Dihydroneopterin aldolase is an enzyme of folate synthesis, and the version targeted here comes from Helicobacter. The site consists of an exposed β-strand, the helix beside it and nearby loops.

Target sequence: MTLLLQNLSLKAIIGILPQEREIPQEIIIDGEFSYEYKGEYLNYVEIVEFLKSEIEGNSYGLLEEALEDLREKIQAQFPSLTHFTLSIKKPEILSDCIVGAKISV

The starting design, a 73-residue minibinder: SNVRMNFFVELPNGEEVSVPKQPGVPEAVQAAFVAEEIKRIFSEREPTDEEKEMVREVLEKLQGVIEELEKYQ

The binder's first strand paired with target residues I98 to S104, while its second helix passed the target loop from I93 to C97. All structures and outcomes here are computed predictions, plausible but untested by experiment.

The first variant, N6E in the binder's pairing strand, left the modelled interaction about the same. Asparagine and glutamate made the same backbone hydrogen bond with target K102, and the added charge found no salt bridge. The start remained the running best.

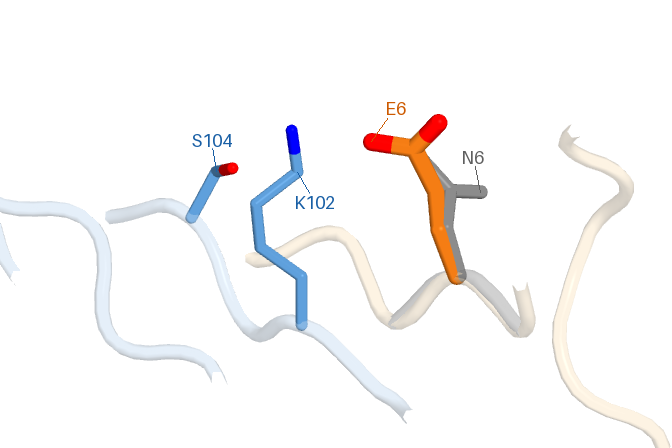
Binder N6E beside target K102 and S104, with the old side chain gray, the new one orange and target residues blue. Throughout, dashed lines are the polar contacts of just the one model drawn; the discussion ignores those that don't recur across predictions.

Combining N6E with F7Y and E10I also made little difference. Along the binder's strand, Y7 traded phenylalanine's contact with target V99 for packing against A101 and E64, plus a hydrogen bond to E64. Binder I10 lost the salt bridge to target K89 but kept its backbone bond to I98. Gains and losses may have cancelled, and none of the substitutions was kept.

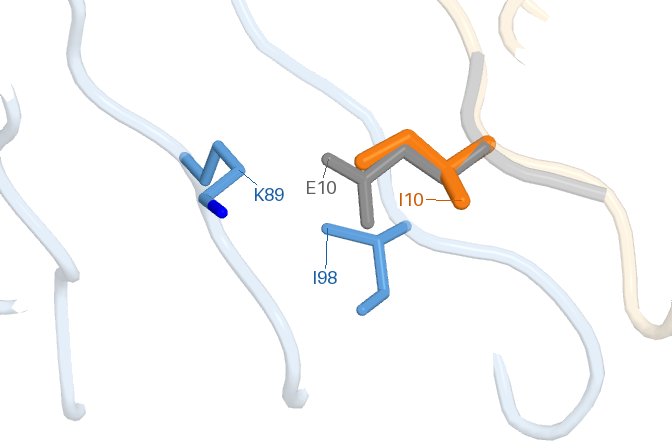
Binder E10I with target K89 and I98.

P26L weakened the modelled interaction. The proline, in the loop before the binder's first helix, had rested against target I16 and L17. The variant could not be placed reliably, so it is only an inference that the loop needed proline's rigidity.

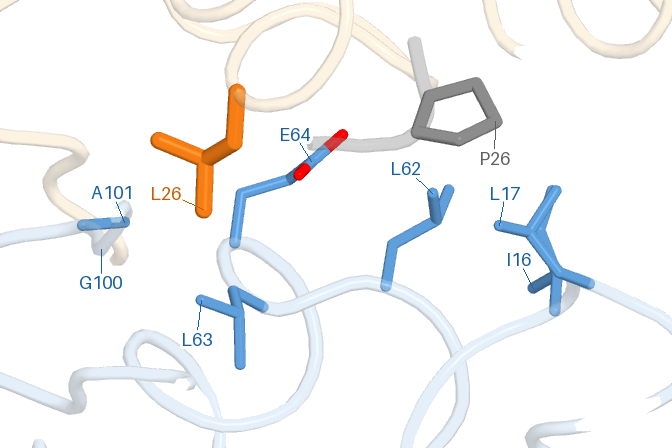
Binder P26L laid onto the earlier pose, near target I16, L17 and L62 to E64.

With V65F, in the binder's second helix, predicted strength was essentially unchanged. Neither valine nor phenylalanine touched the target consistently, so the start stayed in place.

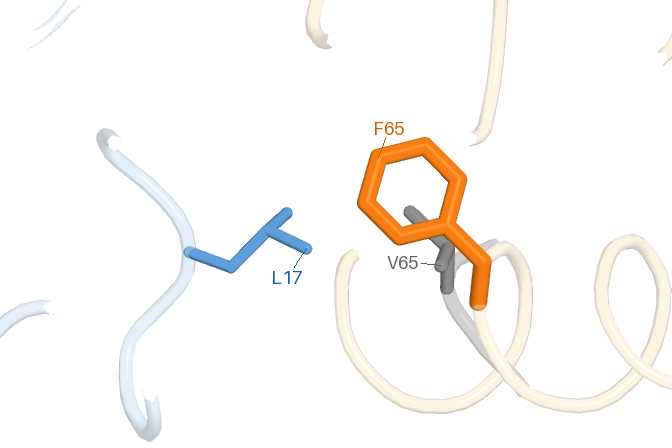
Binder V65F near target L17, with the old binder laid onto the new pose.

E57R, V58L and V65Y together made the modelled interaction stronger. In the binder's second helix, E57 had hydrogen-bonded to target S95 but sat near the likewise negative D96. Arginine gave up those bonds and formed a salt bridge with D96. Binder L58 only grazed target L94 and C97, and Y65 had no consistent partner. The charge reversal is a plausible cause, though it was not tested alone. All three substitutions entered the new running best.

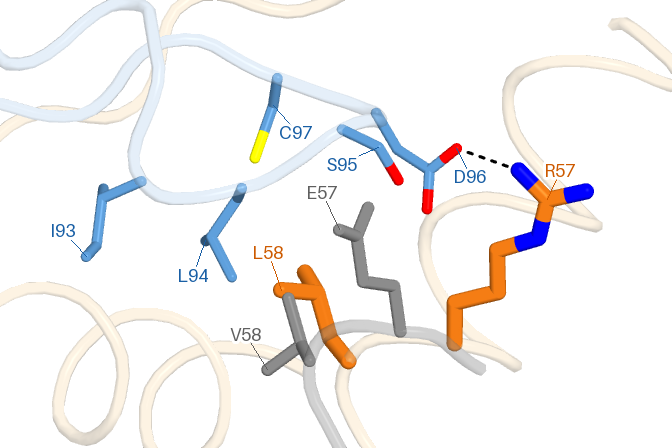
Binder E57R and V58L beside target I93 to C97.

The modelled interaction became far weaker with V3Y, K21M and P26F. These binder loop positions had each held a different patch of the target: V3 lay against R71 and I103, K21 formed a salt bridge with E64, and P26 touched I16 and L17. Added bulk or the lost charge could be responsible, but no dependable pose emerged to tell them apart.

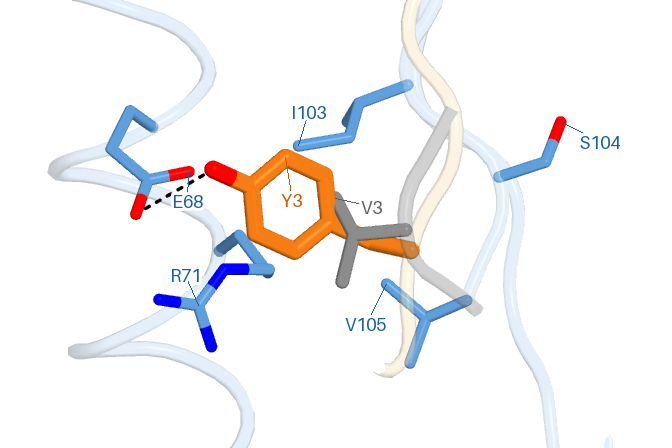
Binder V3Y with target E68, R71 and I103 to V105.

M5N, F8Y and M54Y also weakened the modelled interaction greatly. Binder M5 had nestled against target E64, L67 and I103, binder F8 had covered the target's sheet, and binder M54 had met target D96 and C97. Polar asparagine seems a poor match for a largely hydrophobic patch, but the variant's placement was uncertain and the blame cannot be divided.

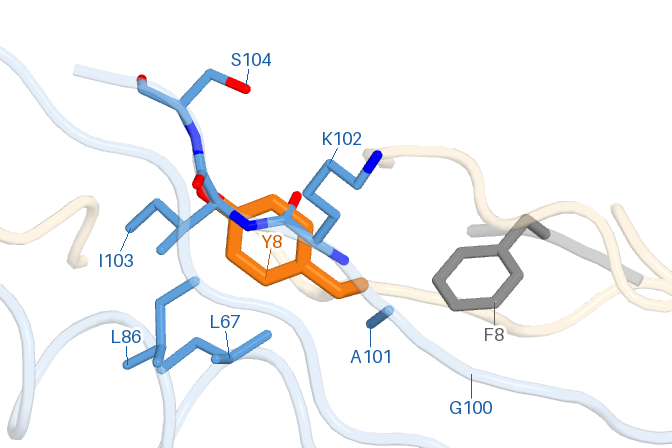
Binder F8Y laid onto the earlier pose, near target L67, L86 and G100 to S104.

L58V, which restored the starting valine, made the modelled interaction far stronger. Where leucine had only brushed the target loop, valine packed against C97. Elsewhere, binder P12 and K61 gained contact with target D96, and binder E27 with target L62, while binder G24 and P26 lost their contacts. The smaller side chain may have let the second helix settle better against the target. This became the running best, retaining R57 and Y65.

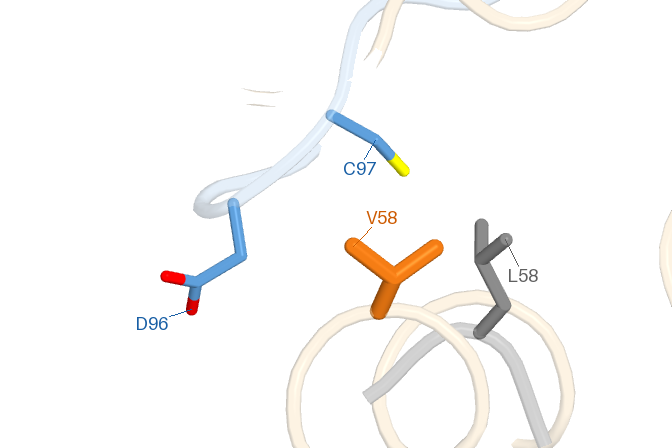
Binder L58V beside target D96 and C97, with the old binder laid onto the new pose.

Predicted strength held steady with E27P, at the start of the binder's first helix. Proline kept the contact with target L62 and removed a negative charge near target E64, but binder K21 lost its salt bridge to that glutamate, perhaps offsetting the benefit. The substitution was not carried forward.

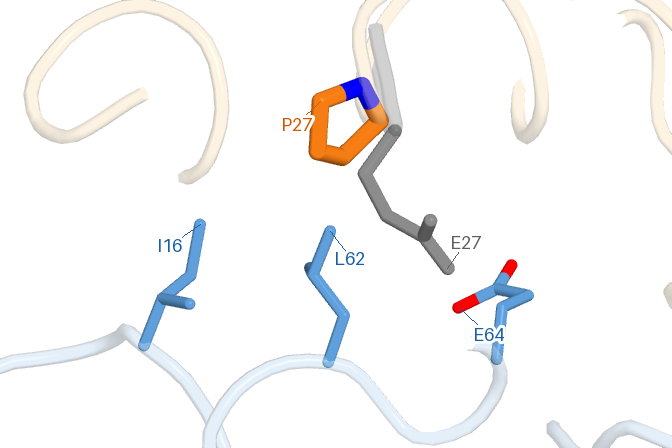
Binder E27P with target I16, L62 and E64.

E10I alone left the modelled interaction much as it was, and was not kept either. The salt bridge to target K89 and the packing against I98 disappeared, while the backbone bond to I98 survived. Either those side-chain contacts were worth little, or isoleucine's preference for strands made up for them.

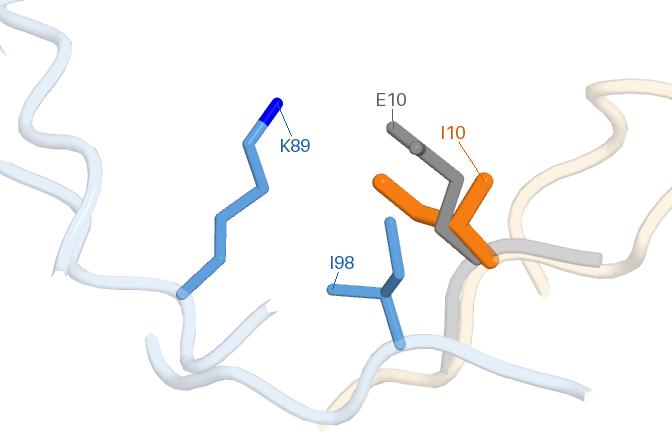
Binder E10I beside target K89 and I98.

F8I, in the same strand, gave a far weaker modelled interaction. Isoleucine still touched target K89, G100 and A101, kept the backbone bond to G100 and even reached K102, so the contacts alone do not explain the drop. A flat ring may cover the surface over glycine, which has no side chain, better than a branched group can.

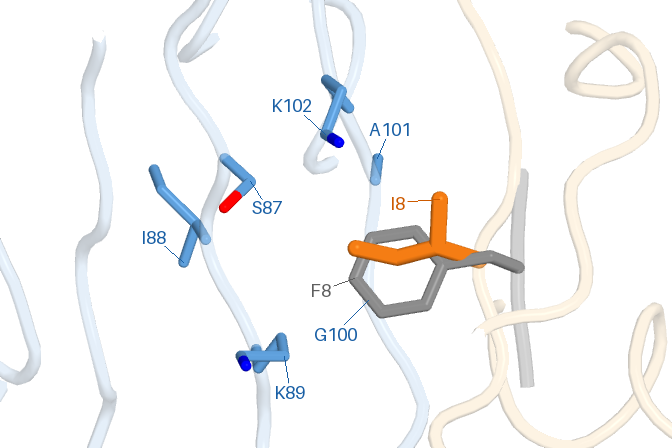
Binder F8I with target S87 to K89 and G100 to K102.

Next door, V9I also weakened the modelled interaction sharply. Isoleucine kept valine's contact with target C97 and added V99, but binder V58 lost its hold on C97 and binder P12 left target D96. One extra carbon in this space may have been enough to displace the neighbours.

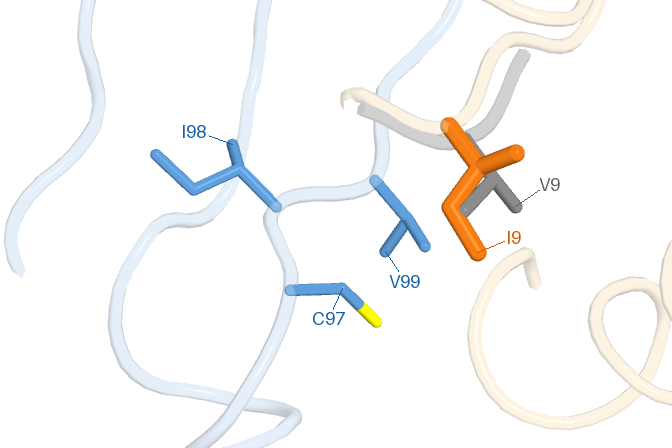
Binder V9I with target C97, I98 and V99.

The modelled interaction was far weaker with R4P, E27D and R57E. Binder P4 retained a backbone bond to target S104, and binder D27 still touched target L62. At binder position 57, however, the salt bridge with target D96 gave way to a pairing of like charges. That repulsion probably contributed, although proline may also have strained the strand.

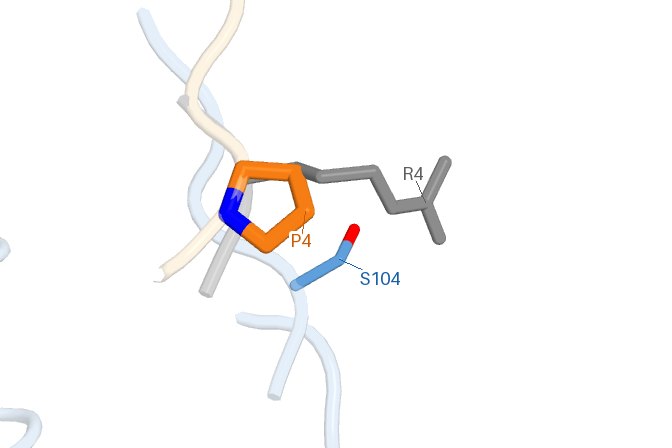
Binder R4P beside target S104.

L69F, late in the binder's second helix, cost a great deal of predicted strength. Leucine had packed against target I16 and L17, whereas phenylalanine merely skimmed I16. Both side chains are hydrophobic, which suggests that shape and size mattered at this patch.

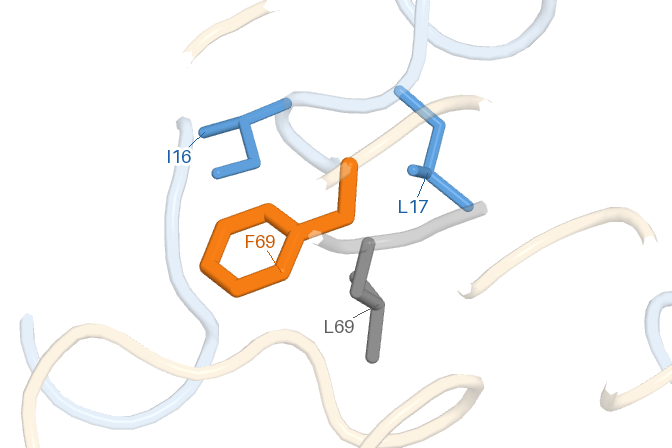
Binder L69F with target I16 and L17.

At the binder's C-terminus, Q73I left the modelled interaction much weaker. Glutamine had lain against target I16 and L62, and isoleucine made no lasting contact. Although those partners are hydrophobic, the shorter, branched side chain may have lacked the reach to meet them.

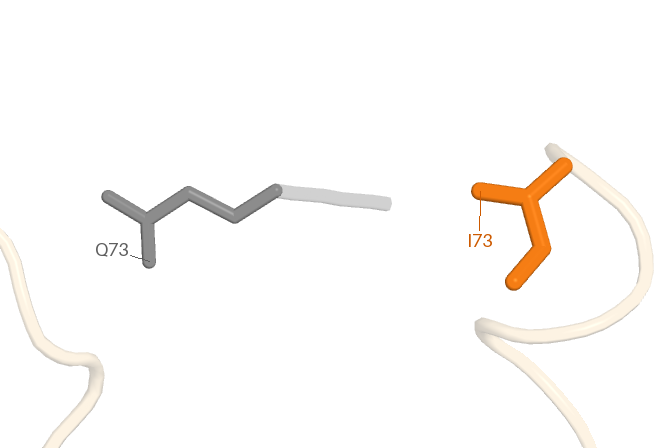
Binder Q73I, with the old binder laid onto the new pose.

Y72N likewise produced a far weaker modelled interaction. The binder's tyrosine had rested on target P18, the kind of ring-on-ring packing that aromatics and proline often form. Small, polar asparagine held no stable contact, which probably loosened the end of the helix.

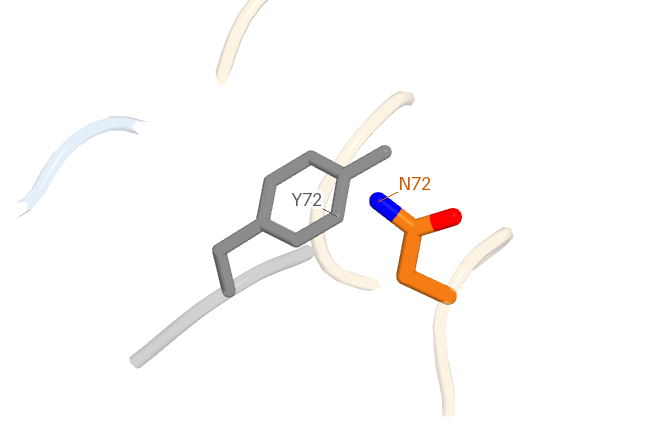
Binder Y72N, with the old binder laid onto the new pose.

Together, E10I, Y72K and Q73D greatly weakened the modelled interaction. Binder K72 scarcely reached target P18, and binder D73 lost glutamine's contacts with target I16 and L62. Since E10I had been neutral alone, the two C-terminal substitutions were the likelier cause.

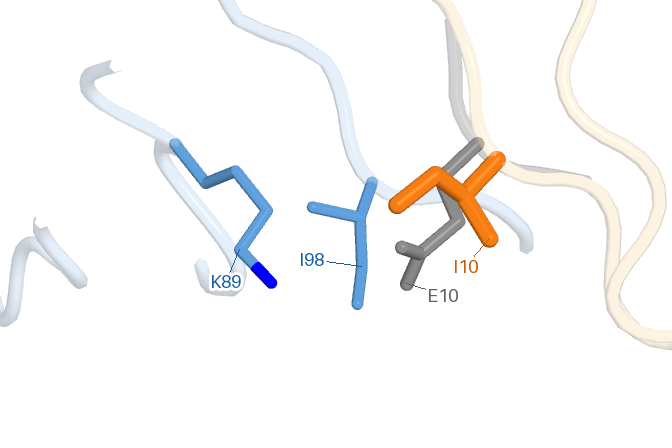
Binder E10I near target K89 and I98.

V3N, E10G and R57Y made the modelled interaction weaker. Binder N3 left target R71 and I103 for V105, and binder G10 kept only the backbone bond to target I98. Binder Y57 packed against target D96 and C97, with a hydrogen bond to D96 replacing the salt bridge. Any of these changes could have contributed.

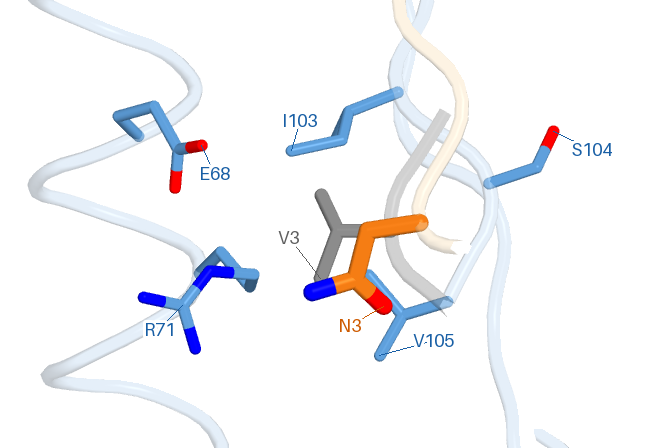
Binder V3N with target E68, R71 and I103 to V105.

With V3S alone, the modelled interaction became far weaker. Serine lost valine's packing against target R71 and I103 and found nothing in exchange. This suggests that a compact hydrophobic side chain helps pin down the entry to the binder's strand.

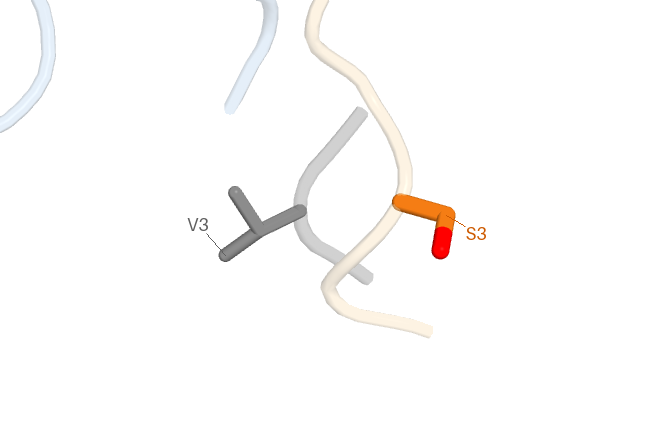
Binder V3S, with the old binder laid onto the new pose.

The best design overall was the L58V variant. It differed from the start only by E57R and V65Y, and its modelled interaction was far stronger. In its confidently predicted interface, binder R57 paired with target D96, and binder Y65, which had no consistent contact alongside L58, packed against target L17, L94 and V99.

Its sequence: SNVRMNFFVELPNGEEVSVPKQPGVPEAVQAAFVAEEIKRIFSEREPTDEEKEMVRRVLEKLQGYIEELEKYQ

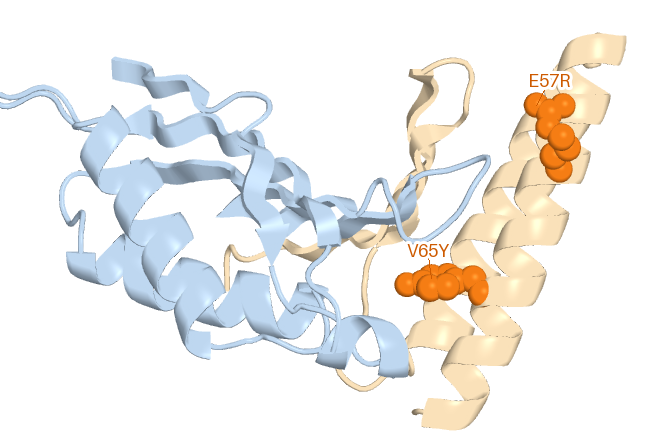
The whole final complex, with the target pale blue, the binder pale orange and the side chains that differ from the start as orange spheres.

For this target, the predictions favor a binder strand that pairs through its backbone with target I98 to S104, supported by valine at binder position 3, phenylalanine at 8 and valine at 9. On the binder's second helix, they favor a small valine at 58 against target C97, together with arginine at 57 and tyrosine at 65, a pair whose separate contributions remain unresolved. Binder L69, Y72 and Q73 supply the aliphatic fit, aromatic ring and reach that appear to suit target I16 to P18 and L62.

Binder positions 6, 10 and 27 each tolerated a substitution. The predictions argue against extra bulk at 9, 58 or 69, a small polar residue at 3, and losing the ring at 8 or 72. Less certainly, they also argue against placing a negative charge opposite target D96.